Client: The target is DNA-directed RNA polymerase subunit omega from Lentisphaerota.

Target sequence: MNNSYLERAKQNIPDPQILSVVAAKRAKQLAAGGRPMVKCDSENLLDIALLEIAEGLLSYEFPDENETSAPAEEETAAEEE

Starting antibody Fv, with heavy (HC) and light (LC) chains each numbered sequentially: VH: DVQLVESGGGLVQPGGSRKLSCAASGFSVSDDDMHWVRQAPEKGLEWVAYIIKDFNTRYYADTVKGRFTISRDNPKNTLFLQMTSLRSEDTAMYYCARELFFEDEGIRNLDVWGAGTTVTVSS VL: DIQLTQSPASLAVSLGQRVTISCRASESVASSGNNYVQWYQQKPGQPPKLLIYAASKLESGVPARFSGSGSGTDFSLNIHPVEEDDIAMYFCQQDYMSPLTFGGGTKLEIK

The predicted pose of the binder on its target:
Amino acid sequence: MNNSYLERAKQNIPDPQILSVVAAKRAKQLAAGGRPMVKCDSENLLDIALLEIAEGLLSYEFPDENETSAPAEEETAAEEE
Amino acid sequence: DVQLVESGGGLVQPGGSRKLSCAASGFSVSDDDMHWVRQAPEKGLEWVAYIIKDFNTRYYADTVKGRFTISRDNPKNTLFLQMTSLRSEDTAMYYCARELFFEDEGIRNLDVWGAGTTVTVSS
Amino acid sequence: DIQLTQSPASLAVSLGQRVTISCRASESVASSGNNYVQWYQQKPGQPPKLLIYAASKLESGVPARFSGSGSGTDFSLNIHPVEEDDIAMYFCQQDYMSPLTFGGGTKLEIK
């Protein structure tokens, strides 16, 4: 694991649990034949994933179980239509 | 059998918003990476965005980053492109496309395209 | 980003002749024996149609008179013999690395 990439990646995803999950999932995508978004000297898929995070290239989302859907306050929802 | 149908295009003023839809049939949008590609009048093809299956990681061209959002609704089998802060340079035919992936060989291509929907940004 | 340069921008040939369209990448699009270049045909008023993938593999349903070749940075689409149905724009595309990029296109006309 490249420590330089890890330290840079922490600047973009400071929570180590979230960082670990994102990096592992991206490395799995790369292993399945996903296309890299960076040039990397290492062939280690985790290093490639960490560099992608460090470059700010990964967009991640988790299921939004905590989204408030208060009735009548249809604010962000574009109003259920 | 496999088909993609775009909709939601039209005339919009600069700074406006528009949400494009791409209805899929013959496969599930959750099973494959999905793309948006656009073509300005009398111009070449420009890749816009994709969303990765399983992980829903999203990647955007620099020209649209921060203004466009790709998403999908798996129960409705539909891909979306939410466009905001539209500019005249965004005037184009917008296609959705499916990525076919050969896992054994690690080879990818855009094998199915819709007919497109036109967005025109003009005052 | 990997830039793709196509040439020529346009050409006109007689029926039955051979056409070669060139695509050059600004950096290698090859890895592990694969060349990540596709060729698309686009007829007027239609979406692009995949012809060739992985530089040289013919998509199902595409006539054998289409072929692709090349490796690394230099790729070619060959059409022989050219038929009336081949009047179209032709685009190369790389998906070696994001963002995906396309060549500028080549317009083929029949004399």
């Amino acid at each position: 694991m490249n420590n330089s990439y890890l330290e840079r990646a922490k600047q973009n995803i400071p929570d180590p649990q979230i960082l670990s999950v994102v990096a592992a999932k991206r490395a799995k995508q790369l292993a399945a034949g996903g296309r890299p978004m960076v040039k990397c000297d290492s062939e280690n898929l985790l290093d490639i994933a960490l560099l992608e995070i460090a470059e700010g290239l990964l967009s991640y989302e988790f299921p939004d179980e905590n989204e408030t859907s208060a009735p009548a306050e249809e604010e962000t929802a574009a109003e259920e239509e | 059998d496999v088909q993609l149908v775009e909709s939601g295009g039209g005339l919009v003023q600069p700074g406006g918003s528009r949400k494009l839809s791409c209805a899929a049939s013959g496969f599930s949008v959750s099973d494959d990476d999905m793309h948006w590609v656009r073509q300005a009048p009398e111009k070449g093809l420009e890749w816009v965005a994709y969303i990765i299956k399983d992980f829903n990681t999203r990647y955007y061209a620099d020209t649209v980053k921060g203004r466009f959002t790709i998403s999908r609704d798996n129960p409705k089998n539909t891909l979306f492109l939410q466009m905001t802060s539209l500019r005249s340079e965004d005037t184009a035919m917008y296609y959705c496309a499916r990525e076919l992936f050969f896992e054994d060989e690690g080879i990818r291509n855009l094998d199915v395209w819709g007919a497109g929907t036109t967005v025109t940004v003009s005052s | 980003d990997i830039q793709l340069t196509q040439s020529p921008a346009s050409l006109a040939v007689s029926l039955g002749q051979r056409v070669t369209i060139s695509c050059r990448a600004s950096e290698s699009v090859a890895s592990s024996g694969n060349n990540y270049v596709q060729w698309y045909q686009q007829k007027p008023g239609q979406p692009p149609k995949l012809l060739i993938y992985a530089a040289s593999k013919l998509e199902s349903g595409v006539p054998a008179r289409f072929s692709g070749s090349g490796s690394g940075t230099d790729f070619s689409l060959n059409i022989h013999p050219v038929e009336e149905d081949d009047i179209a724009m032709y685009f190369c595309q790389q998906d070696y690395m994001s963002p995906l990029t396309f060549g500028g296109g080549t317009k083929l006309e029949i004399k």

Consultant: Every structure and outcome here is a computed prediction, with no laboratory measurement behind it.

Client: What does HC E99W with LC Y96E do?

Consultant: Predicted binding is weaker. HC Glu99 forms a salt bridge with target Arg35, which tryptophan cannot do, while LC Tyr96 only grazes target Arg35 and Pro36. Losing the charge pair is a plausible cause, but the variant cannot be placed reliably, so its contacts are unknown.

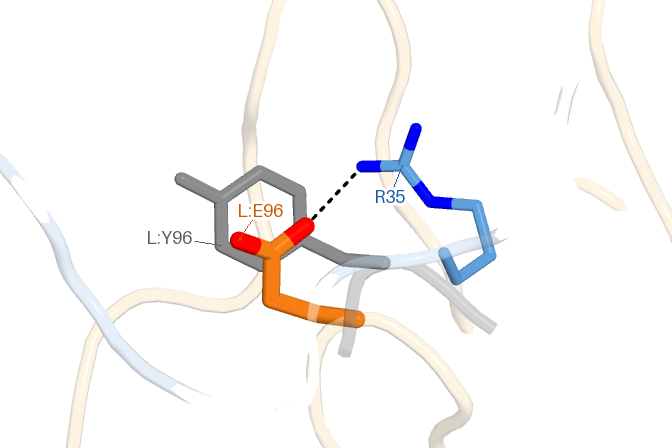
LC Y96E beside target Arg35, with the old side chain gray, the new one orange and the target blue. Throughout, dashed lines are the polar contacts of just the one model drawn; the text counts only contacts that most of the models share.

Client: And HC T57S with LC Y96D/S98H?

Consultant: This also weakens predicted binding. LC Ser98 lies against target Arg35 and Met37, with a backbone hydrogen bond to target Pro36, whereas the other two positions make only glancing contact. Histidine may crowd that close approach, though there is no dependable structure to show it.

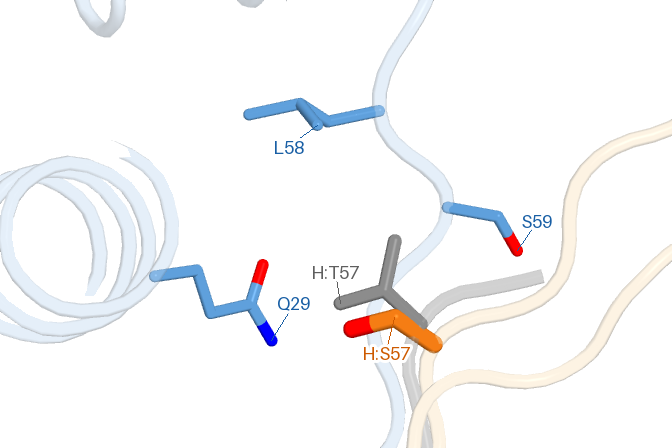
HC T57S near target Gln29, Leu58 and Ser59.

Client: What about HC D54E with LC M97I?

Consultant: Predicted binding is stronger, and this variant becomes the template. LC Ile97 keeps methionine's contacts with target Val38 and Lys39 and trades target Met37 for Pro36. The longer HC Glu54 just reaches target Gln29, where aspartate had no steady contact, and HC Asn56 gains a hydrogen bond to target Glu61. A branched hydrophobic side chain may suit the target loop, but either replacement could be responsible.

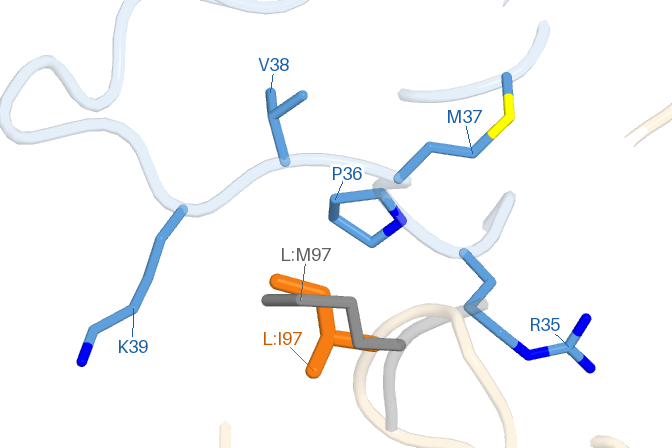
LC M97I along the target stretch from Arg35 to Lys39.

Client: How does HC N56L/Y59G fare?

Consultant: It gives weaker predicted binding than the template, and an uncertain pose. Leucine's side chain cannot reproduce the hydrogen bond from HC Asn56 to target Glu61, and glycine removes the HC Tyr59 ring that rests on target Met37 and Leu57. Both losses could matter.

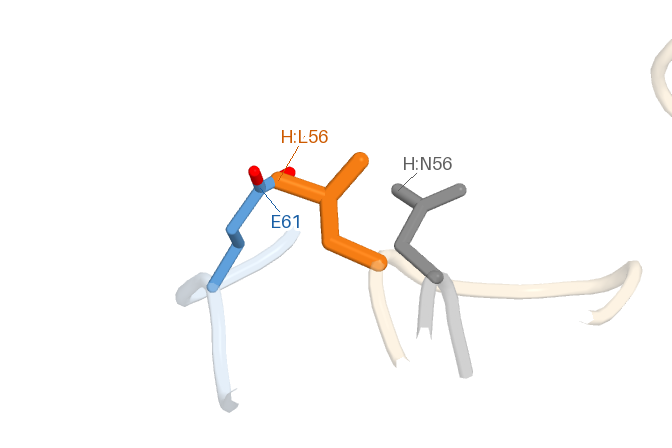
HC N56L near target Glu61.

Client: What happens with HC Y50I and LC E27D/I97T?

Consultant: Predicted binding is much weaker. In the template, LC Glu27 pairs with target Lys39, LC Ile97 covers target Pro36, Val38 and Lys39, and HC Tyr50 brushes target Arg35 and Met37. The new contacts are unresolved, but a shorter acid and a smaller, more polar threonine might together loosen the hold on that lysine.

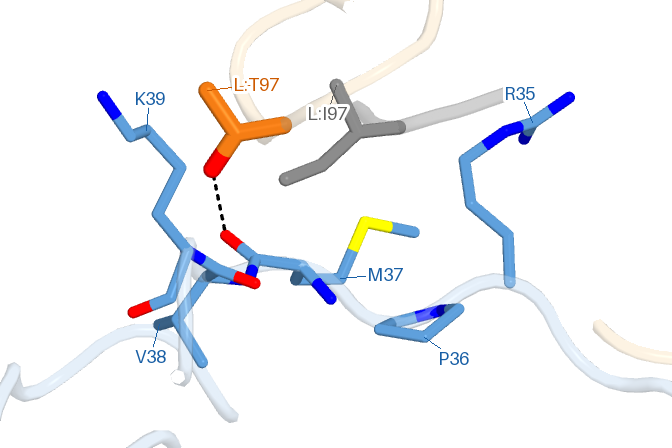
LC I97T with target Pro36, Val38 and Lys39.

Client: And HC Y50R/F55Y?

Consultant: Binding is predicted to be far weaker, with no trustworthy placement. Arginine at HC 50 could bring positive charge close to target Arg35. HC Phe55 sits against target Lys25, Gln29 and Tyr60, where an added hydroxyl might be hard to accommodate.

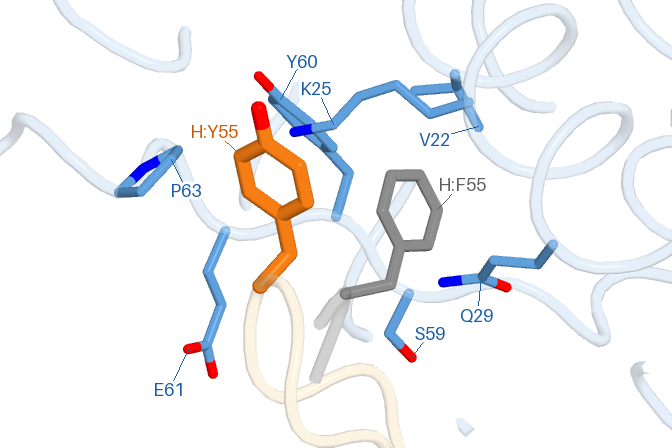
HC F55Y among target Lys25, Gln29 and Tyr60.

Client: What comes of LC I97D/L100E?

Consultant: Much weaker predicted binding. LC Ile97 and Leu100 lie against target Lys39 and Arg35 respectively, so acids might look like natural partners. However, lysine and arginine also have long hydrocarbon stems, and these positions probably supply nonpolar contact. The variant's own arrangement is uncertain.

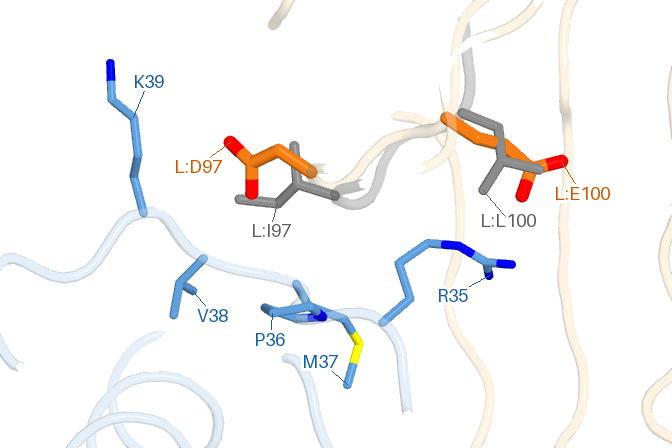
LC I97D/L100E beside target Arg35 through Lys39.

Client: How about HC Y50W with LC S98L?

Consultant: Predicted binding is again far weaker. Both replacements add bulk near target Met37, and leucine could disturb the backbone hydrogen bond between LC Ser98 and target Pro36. Crowding would also fit the earlier histidine variant, though neither yields a reliable structure.

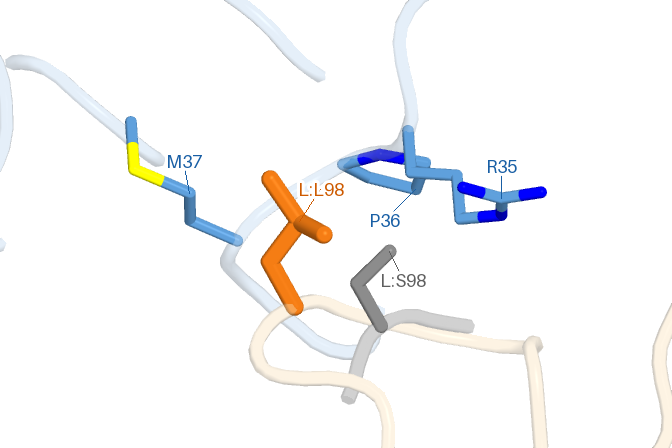
LC S98L beside target Arg35, Pro36 and Met37.

Client: What does HC E103D/R108L with LC E27G give?

Consultant: It makes predicted binding much weaker and leaves the pose unsettled. HC Arg108 hydrogen-bonds to the backbone of target Gly33 and lies against target Arg35 despite their like charges. Leucine removes that repulsion but probably the hydrogen bond too, while glycine gives up the LC Glu27 salt bridge to target Lys39. HC Glu103 only skims target Ala32.

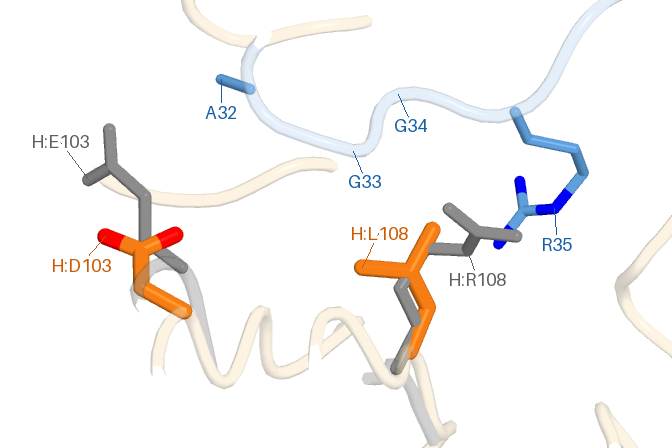
HC E103D/R108L near target Ala32, Gly33, Gly34 and Arg35.

Client: And HC F55W/R58K?

Consultant: Predicted binding is essentially unchanged, so the template stays. HC Trp55 keeps phenylalanine's contacts with target Lys25, Gln29 and Tyr60. HC Lys58 loses arginine's salt bridge to target Glu61 and merely grazes target Leu57 and Ser59, while HC Thr57 comes off target Met37. Either that bridge matters little or the larger ring compensates.

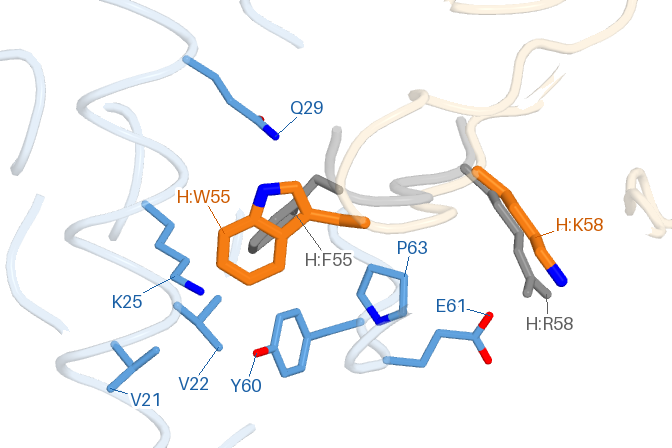
HC F55W/R58K with target Lys25, Gln29, Tyr60 and Glu61.

Client: What about HC Y59K with LC D95E/Y96N?

Consultant: This variant has far weaker predicted binding. Lysine replaces the HC ring lying on target Met37 and Leu57. LC Asp95 holds target Arg35 through a salt bridge and a backbone hydrogen bond, a geometry that longer glutamate may upset, and LC Tyr96 lightly touches the same arginine. Without a credible pose, these causes remain conjecture.

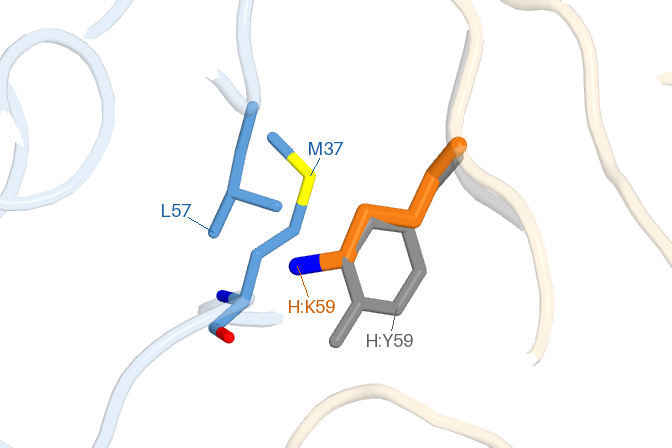
HC Y59K beside target Met37 and Leu57.

Client: And HC Y59K with LC Y96F/I97K?

Consultant: Here too, predicted binding is much weaker and the placement is doubtful. One lysine would face target Met37 and Leu57, and the other target Pro36, Val38 and the like-charged Lys39. Charge probably suits neither patch, although HC Y59K never appears alone.

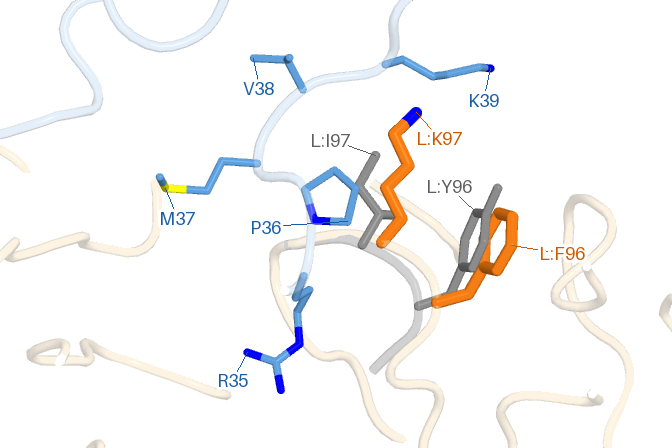
LC Y96F/I97K along target Arg35 through Lys39.

Client: How does HC I52M with LC E59Q/Y96K do?

Consultant: It strengthens predicted binding and becomes the template. HC Met52 keeps isoleucine's light contacts with target Arg26 and Gln29 and also reaches target Met37. LC Lys96 remains as peripheral as tyrosine, and LC 59 has no steady contact before or after. Elsewhere, HC Phe55 gains target Leu58, and LC Ser98 gains a hydrogen bond to target Arg35 as LC Asp95 loses its backbone one. The benefit may come from several small adjustments.

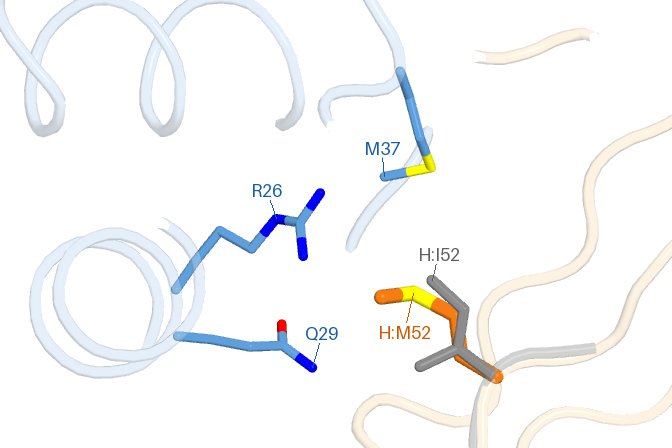
HC I52M near target Arg26, Gln29 and Met37.

Client: What follows from HC Y50F with LC I97T?

Consultant: Predicted binding is weaker. The pose shifts, and HC Phe50 sits more firmly on target Met37 than tyrosine does. LC Thr97, however, only grazes target Arg35 and Pro36, giving up isoleucine's contacts with target Val38 and Lys39. That loss is the likelier cause, though the missing tyrosine hydroxyl could contribute.

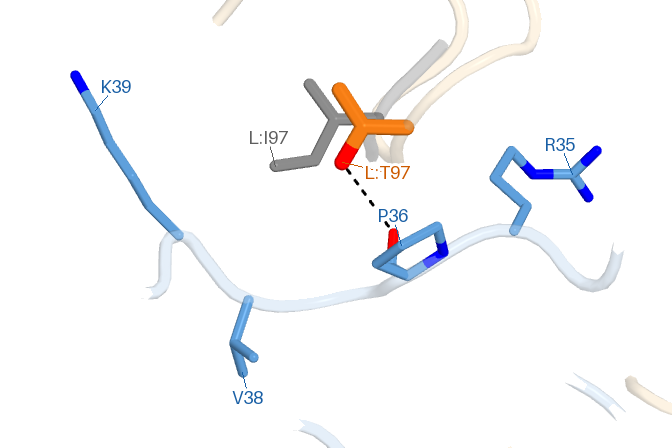
LC I97T with target Arg35, Pro36, Val38 and Lys39.

Client: And HC T57S/N109Y?

Consultant: Predicted binding is stronger, making this the template. HC Ser57 exchanges threonine's contact with target Met37 for a hydrogen bond to the backbone of target Leu57. As the binder repositions, HC Phe55 forms a backbone hydrogen bond with target Ser59, HC Phe101 meets target Gly34, and framework HC Asp73 meets target Thr68. HC 109 has no steady contact either way, though it could act indirectly. HC T57S also appears in an earlier, weaker variant, so its companions or its template seem to matter.

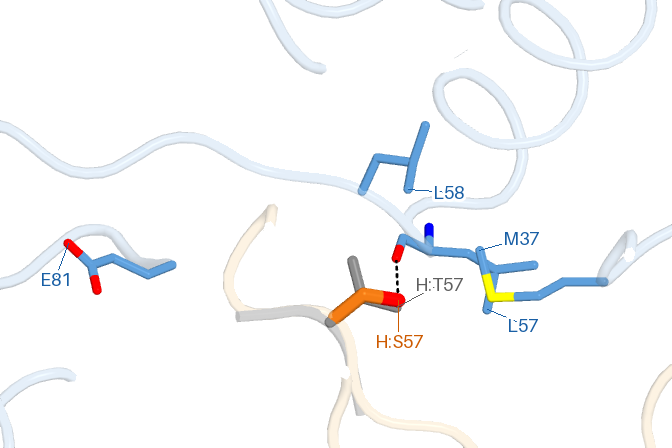
HC T57S near target Met37, Leu57 and Leu58.

Client: Which design is best overall?

Consultant: That template, carrying HC I52M/D54E/T57S/N109Y and LC E59Q/Y96K/M97I. Its predicted binding is much stronger than the starting design's, with moderate confidence in the interface.

Final sequence: VH: DVQLVESGGGLVQPGGSRKLSCAASGFSVSDDDMHWVRQAPEKGLEWVAYIMKEFNSRYYADTVKGRFTISRDNPKNTLFLQMTSLRSEDTAMYYCARELFFEDEGIRYLDVWGAGTTVTVSS VL: DIQLTQSPASLAVSLGQRVTISCRASESVASSGNNYVQWYQQKPGQPPKLLIYAASKLQSGVPARFSGSGSGTDFSLNIHPVEEDDIAMYFCQQDKISPLTFGGGTKLEIK

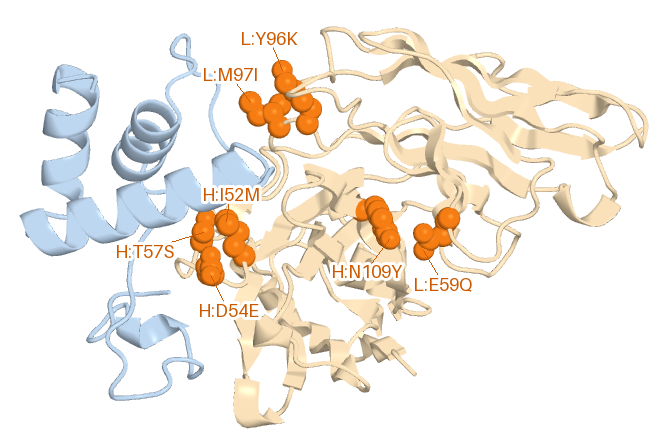
The final complex, with the target pale blue, the binder pale orange and the changed side chains as orange spheres.

Client: So what does this target want from a binder?

Consultant: The predictions favor enclosing target Arg35 with acids at HC 99 and LC 95, nonpolar LC Leu100, and HC Arg108, which also bonds to the neighboring target backbone. Along the same target loop, they favor aromatic HC Phe101, small LC Ser98, hydrophobic LC Ile97, and LC Glu27 paired with target Lys39.

HC Tyr50, Met52 and Tyr59 cover target Met37. An aromatic ring at HC 55 lies along the target helix, HC Glu54 hydrogen-bonds to target Gln29, and HC Ser57 reaches the target backbone.

They disfavor charge at HC 59, LC 97 and LC 100, threonine at LC 97, bulk at LC 98, replacing HC Tyr50, and removing the acids that pair with target Arg35 and Lys39. Every variant combines replacements, so each of these preferences is an inference.